The target is the PID domain of human regulator of G-protein signaling 12. Its site is a largely hydrophobic stretch of strands, bordered by a helix and loops bearing charged side chains.

Target sequence: VAMIVGYLGSIELPSTSSNLESDSLQAIRGCMRRLRAEQKIHSLVTMKIMHDCVQLSTDKAGVVAEYPAEKLAFSAVCPDDRRFFGLVTMQTNDDGSLAQEEEGALRTSCHVF

The starting binder, a 73-residue minibinder that meets the site with two helices: PSRREALIAYLEELERNIREYERWIRELEEEEEEADEEDEEEAEEIRLLRAIARLLLEIIILMRRAVIRALNN

Predicted complex (target, then binder):
């Protein structure tokens, strides 16, 4: 499955000790509102759902991001406006391992489209 | 809870979300069939929402596949 979507931006989320559905929905809503308040402009990307990852590409630069399935934490439409959706990903260290903060909390980023 | 118990709980959450998006896609299909053919703005919005719902469904299925792999390790 591939779709052209408008990428609005990404925001690093505060560390949490869990990845609860309600916390992730609130994060998507908050990130969408913040990016819109900052007057961010959508950039067109092609999102492809591969067998083991989500890939973002552009005509100009080709593949600009790839998120392995194991690095995907949550995805949903924005509760405030179903034309927007978020993808919450786990941050990785330079060697590909998951980035963690104290007490095992995962660092995550919210990408709004 | 143990690692296995946490993964099982997450798998159940993903499966619930899959059912929610499958339901939403069916509701959008019904809305598209009921849409006034002369109202192209309504029809285009319904088609956009269906495309988004299908994309998210595929993403959640991908995530479910990864959780199943983790449980088998």
């Amino acid at each position: 499955v591939a779709m052209i979507v408008g990428y609005l931006g990404s925001i690093e989320l505060p560390s949490t000790s869990s990845n609860l559905e309600s916390d992730s929905l609130q994060a998507i809503r908050g990130c969408m509102r913040r990016l819109r308040a900052e007057q961010k402009i959508h950039s067109l990307v092609t999102m492809k759902i591969m067998h083991d990852c989500v890939q973002l590409s552009t005509d100009k630069a080709g593949v600009v991001a790839e998120y392995p399935a194991e690095k995907l934490a949550f995805s949903a439409v924005c509760p405030d406006d179903r034309r927007f959706f978020g993808l919450v990903t786990m941050q990785t260290n330079d060697d590909g391992s998951l980035a963690q903060e104290e007490e095992g909390a995962l660092r995550t980023s919210c990408h709004v489209f | 809870p143990s690692r296995r118990e946490a993964l099982i709980a997450y798998l159940e959450e993903l499966e619930r979300n899959i059912r929610e998006y499958e339901r939403w896609i069916r509701e959008l299909e019904e809305e598209e069939e009921e849409a006034d053919e002369e109202d192209e703005e309504e029809a285009e919005e319904i088609r956009l929402l269906r495309a988004i719902a299908r994309l998210l469904l595929e993403i959640i299925i991908l995530m479910r596949r990864a959780v199943i792999r983790a449980l088998n390790n």

All structures and effects on binding here are computed estimates, untested by experiment. Each design makes replacements in the template, the best binder so far. Residues belong to the binder unless marked as the target's.

## Design 1

Do L to I at position 55, L to Y at position 56 and M to V at position 63 improve or worsen binding?

Prediction: They worsen it greatly. In the template, L55 rests against target M3, M47, I49 and F85, L56 against target S75 to V77, and M63 against target L72 and F74. The variant cannot be placed reliably, so disruption of this central packing is only an inference.

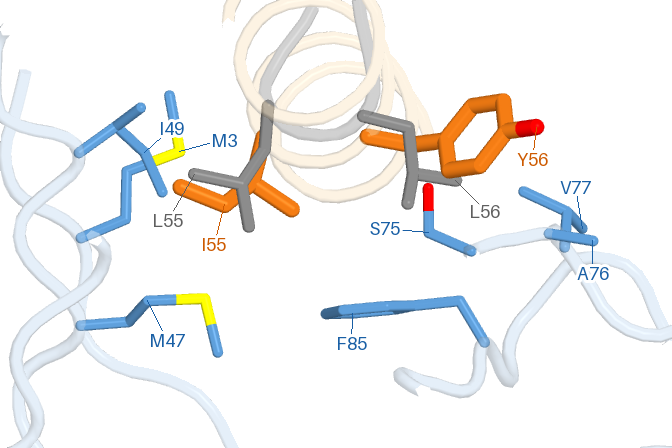
The replacements giving I55 and Y56 near target M47, V77 and F85, with old side chains gray, new ones orange and target residues blue. Dashes in these pictures mark polar contacts in a single prediction; the text goes by what most predictions agree on, which may be fewer bonds.

## Design 2

What is your verdict on E to I at position 13, N to Y at position 17 and A to D at position 51: help, hindrance or neither?

Prediction: A help, and this becomes the template. I13 removes a negative charge beside target E21. Where N17 only grazes the surface, Y17 hydrogen-bonds to target E21 and lies against target F74. Both changes plausibly contribute, while position 51 keeps touching target M3.

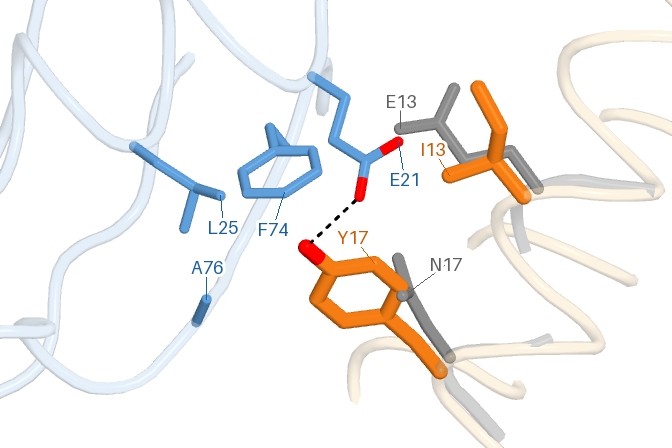
The replacements giving Y17 and I13, near target E21 and F74.

## Design 3

Is complex formation favored or disfavored by L to I at position 62, M to H at position 63 and A to R at position 66?

Prediction: Strongly disfavored. H63 adds hydrogen bonds to target S75 and the target L72 backbone, and R66 bonds to backbone nearby. These may not repay the cost of burying polar groups where methionine and alanine sat.

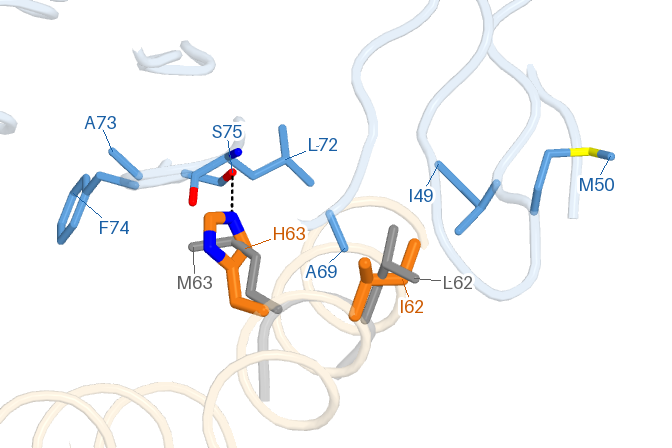
The replacements giving I62 and H63, near target I49, L72 and S75.

## Design 4

Should I worry that A to I at position 6, I to S at position 13 and D to A at position 51 might harm binding?

Prediction: Yes, binding is expected to worsen. Position 6 has no lasting contact, S13 gains a hydrogen bond to target E21, and position 51 still touches target M3. The contacts do not explain the loss.

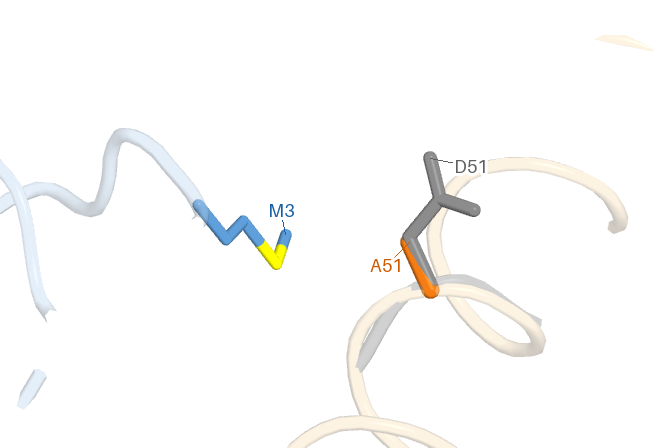
D to A at position 51, beside target M3.

## Design 5

Could W to E at position 24, E to A at position 58 and R to K at position 65 weaken the interaction?

Prediction: Unlikely; it should strengthen slightly, and this becomes the template. E24 trades tryptophan's packing for a salt bridge to target R82. A58 still touches target V1 and I49, without placing a charge against them. These changes may just outweigh losing R65's hydrogen bond to the target H51 backbone.

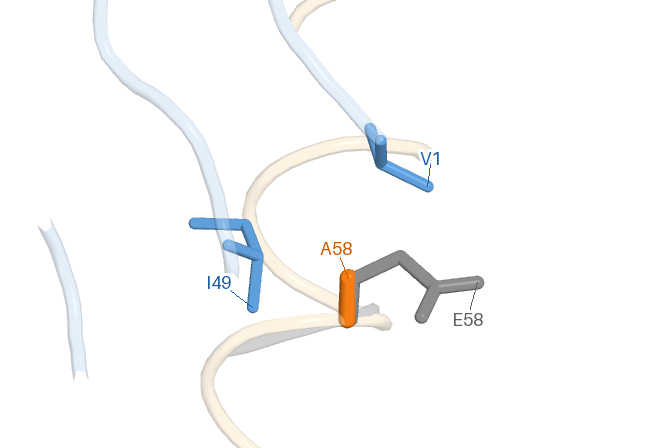
E to A at position 58, beside target V1 and I49.

## Design 6

Is binding improved or worsened by E to R at position 30, E to A at position 44 and E to D at position 45?

Prediction: Neither; it looks neutral, so the template stays. None of these positions engages the target steadily, before or after.

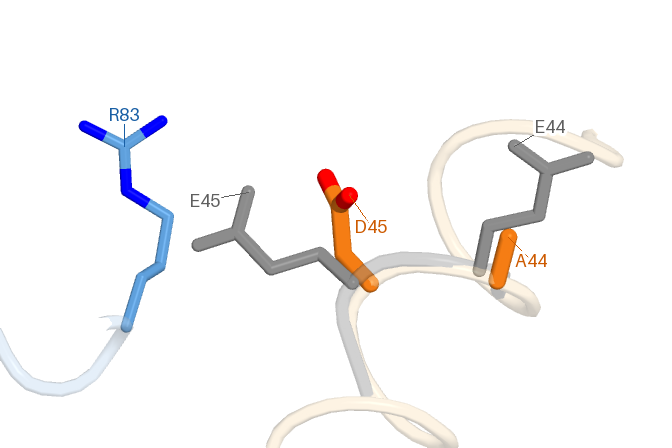
The replacements giving D45 and A44, with target R83.

## Design 7

Are I to D at position 13, I to W at position 52 and L to V at position 56 a help or a hindrance?

Prediction: Neither, really. W52 keeps isoleucine's partners, target R83 and F85, and also reaches target M3, V5 and F84. However, D13 loses target E21 and V56 loses target V77, so gains and losses may cancel.

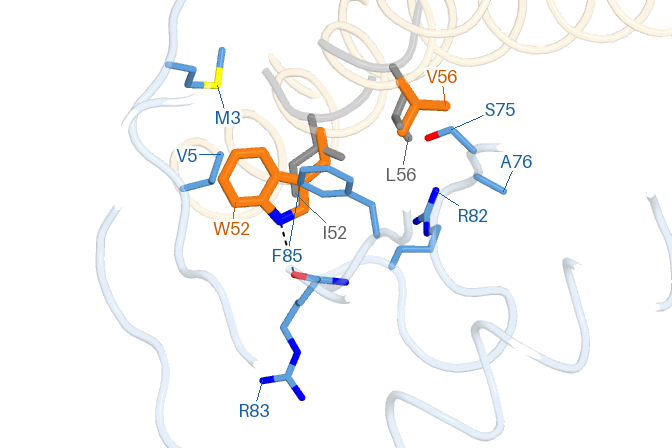
The replacements giving W52 and V56, near target M3, R83 and F85.

## Design 8

Do D to F at position 51, L to V at position 55 and L to Y at position 62 favor or disfavor the complex?

Prediction: They disfavor it. F51 touches target V5 instead of M3, and the shorter V55 loses target M47 and I49. Y62 adds hydrogen bonds to the target backbone, but thinner central packing may matter more.

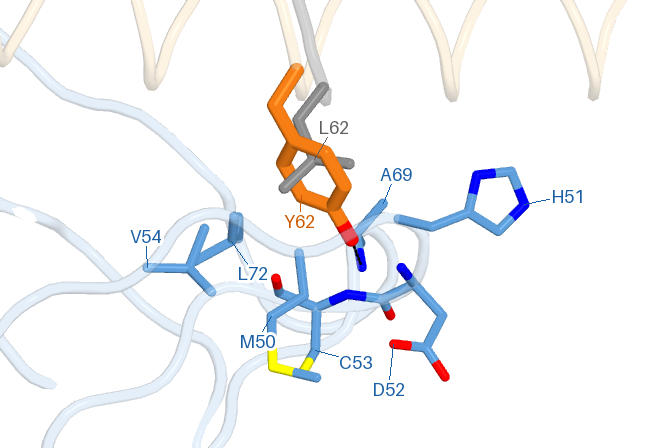
L to Y at position 62, near target D52, C53 and A69.

## Design 9

Is there reason to fear for binding with E to L at position 24, L to Q at position 56 and R to K at position 69?

Prediction: No, modeled binding stays similar. The salt bridges to target R82 and E70 disappear. Perhaps in compensation, Q56 hydrogen-bonds to target S75 and the target A76 backbone, which leucine's side chain cannot do.

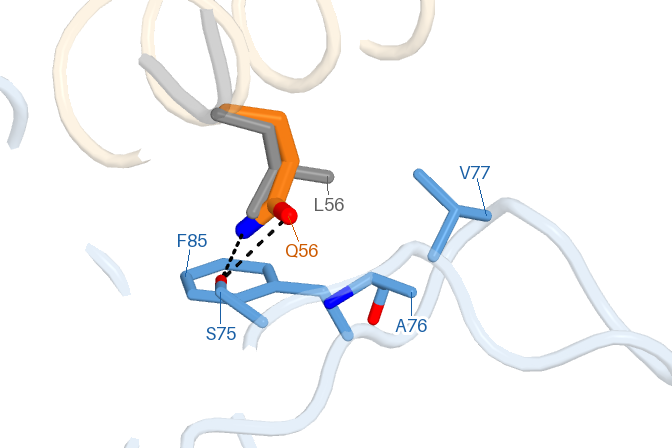
L to Q at position 56, near target S75 and A76.

## Design 10

Could L to D at position 56, I to V at position 59 and R to Y at position 69 loosen the interaction?

Prediction: Unlikely; it should stay similar. Y69 loses the salt bridge to target E70, while V59 still touches target I49. D56 hydrogen-bonds to target S75 and the target V77 backbone, suggesting that this strand can satisfy a polar side chain.

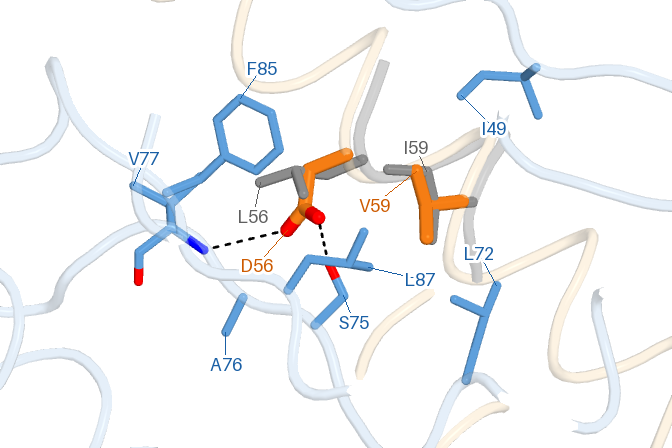
The replacements giving D56 and V59, near target I49, S75 and V77.

## Design 11

Does binding improve or worsen with Y to R at position 17, R to K at position 50 and M to I at position 63?

Prediction: Neither; it looks unchanged. R17 swaps tyrosine's hydrogen bond to target E21 for a salt bridge, and I63 preserves the packing against target L72 and F74. Both appear to be adequate substitutes. Position 50 stays out of the interface.

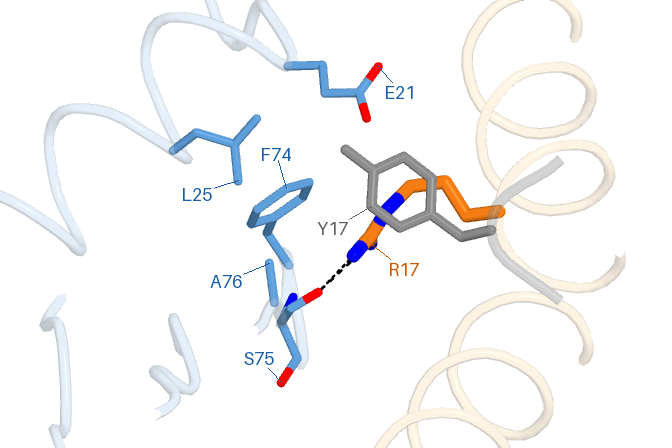
Y to R at position 17, near target E21, F74 and S75.

## Design 12

How would you judge E to D at position 45, K to N at position 65 and R to I at position 69: help, hindrance or neither?

Prediction: A hindrance. Only position 69 gives up a steady contact, its salt bridge to target E70. Designs 9 and 10 tolerate that loss, so lost packing of L49 against target R83 and I52 against target F85 may contribute. The cause remains uncertain.

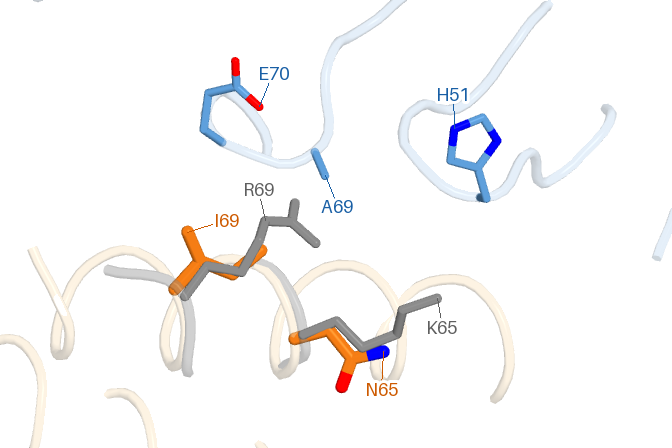
The replacements giving I69 and N65, with target H51 and E70.

## Design 13

Is the complex favored or disfavored by Y to R at position 17, L to Q at position 56 and I to D at position 60?

Prediction: Disfavored. R17 and Q56 both hydrogen-bond to target S75, but positions 16 and 17 lose their hold on target E21. Since R17 and Q56 each appear in neutral designs, suspicion falls on their combination or on D60, whose charge may unsettle the binder's own packing.

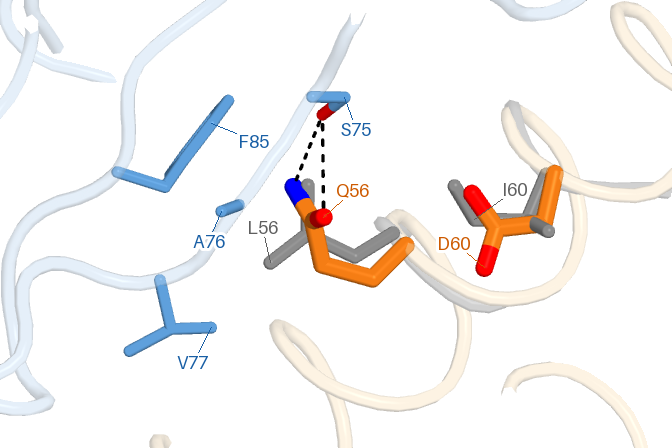
The replacements giving Q56 and D60, with target S75 and V77.

## Design 14

Should I be concerned about I to N at position 13, I to Q at position 59 and M to F at position 63?

Prediction: Yes, binding is expected to worsen sharply. N13 loses target E21, Q59 brings a polar amide beside target I49, and the bulkier F63 extends to target S75 and L87. Y21 also loses target V77, hinting that the altered center shifts the binder.

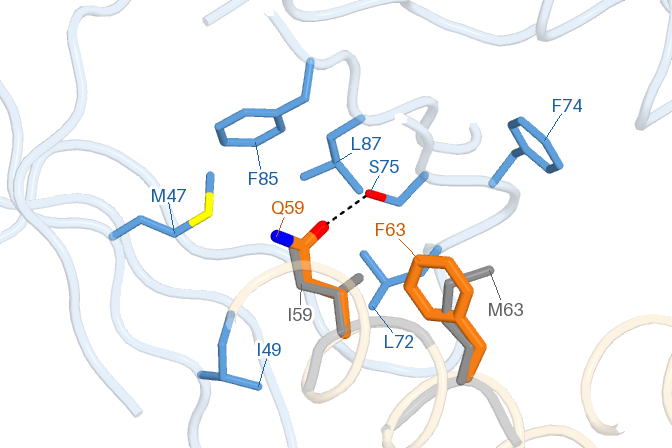
The replacements giving Q59 and F63, near target I49, F74 and S75.

## Design 15

Might Y to L at position 10, R to K at position 16 and L to I at position 62 weaken binding?

Prediction: Probably not; it should hold steady. L10 forfeits a hydrogen bond to the target A73 backbone, but K16 keeps the salt bridge to target E21, and I62 still meets target I49, C53 and A69. This suggests I62 alone does not explain design 3.

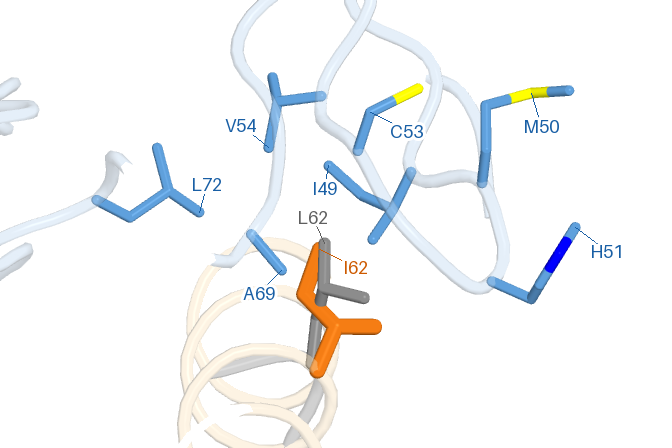
L to I at position 62, near target I49, C53 and A69.

## Design 16

Will E to W at position 24, L to W at position 49 and I to W at position 59 improve or worsen binding?

Prediction: They worsen it greatly, leaving no dependable model of the complex. The starting binder accommodates W24, so the likelier trouble is bulk at position 59, which faces target I49, or position 49, which faces target R82 and R83.

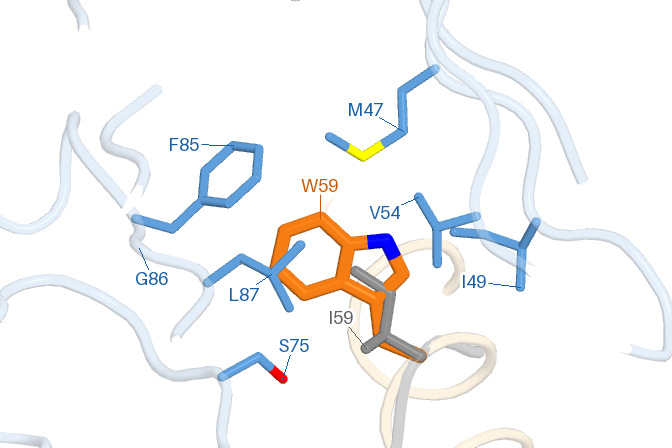
I to W at position 59, with target I49, S75 and L87.

## Design 17

Do Y to L at position 17, L to W at position 49 and L to W at position 62 help or hinder?

Prediction: They hinder severely, and no convincing bound arrangement emerges. Leucine cannot supply Y17's hydrogen bond to target E21, and the tryptophans may crowd the loops that the leucines fit against.

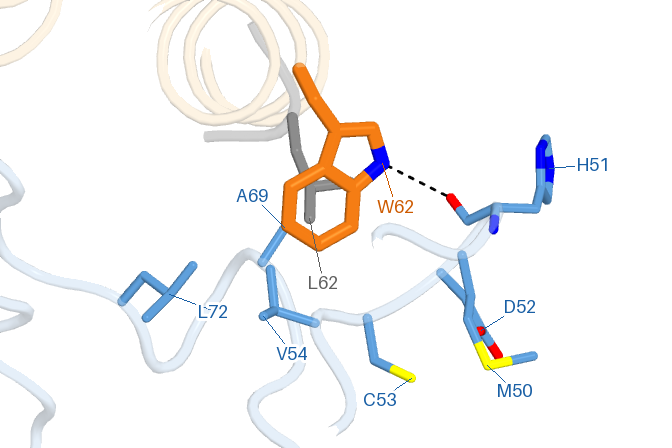
L to W at position 62, with target D52, C53 and A69.

## Design 18

Is association favored or disfavored by Y to R at position 10, L to Y at position 28 and L to V at position 56?

Prediction: Favored, and this becomes the template. R10 hydrogen-bonds to the backbone of target L72 as well as A73. Y28 bonds to target R82 from a previously idle position, and V56 keeps leucine's partners. The added bonds plausibly help, though no replacement is tested alone.

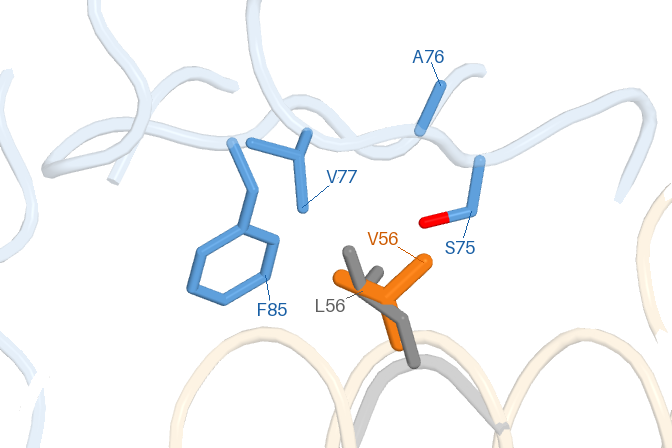
L to V at position 56, near target S75, V77 and F85.

## What the target wants

Design 18, which carries forward the replacements of designs 2 and 5, is the best overall and is predicted to bind far better than the start.

Its sequence: PSRREALIARLEILERYIREYEREIREYEEEEEEADEEDEEEAEEIRLLRDIARLVLAIIILMRKAVIRALNN

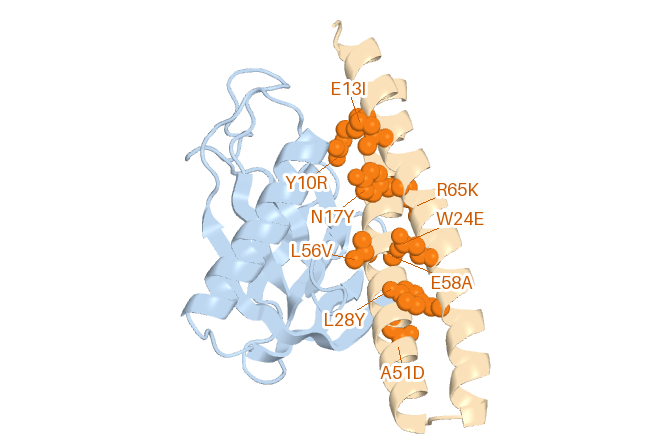
The final complex, with the target pale blue, the binder pale orange and side chains that differ from the start as orange spheres.

The predictions favor a center of medium-sized hydrophobic side chains on the second helix: L55, I59, L62 and M63, covering target M3, M47, I49, L72, F74 and F85. V59, I62 and I63 can be tolerated. Position 56 accepts leucine or valine, and sometimes a polar residue that bonds to target S75.

Around that center, they favor polar partners on the first helix: R10 for the target backbone at L72 and A73, R16 and Y17 for target E21, and E24 and Y28 for target R82.

Because replacements come in groups, individual blame is tentative. Still, the predictions favor avoiding aromatic rings at positions 49, 56, 59, 62 and 63, beta-branched residues at 55, and polar or charged ones at 59, 60 and 63, even when they add contacts.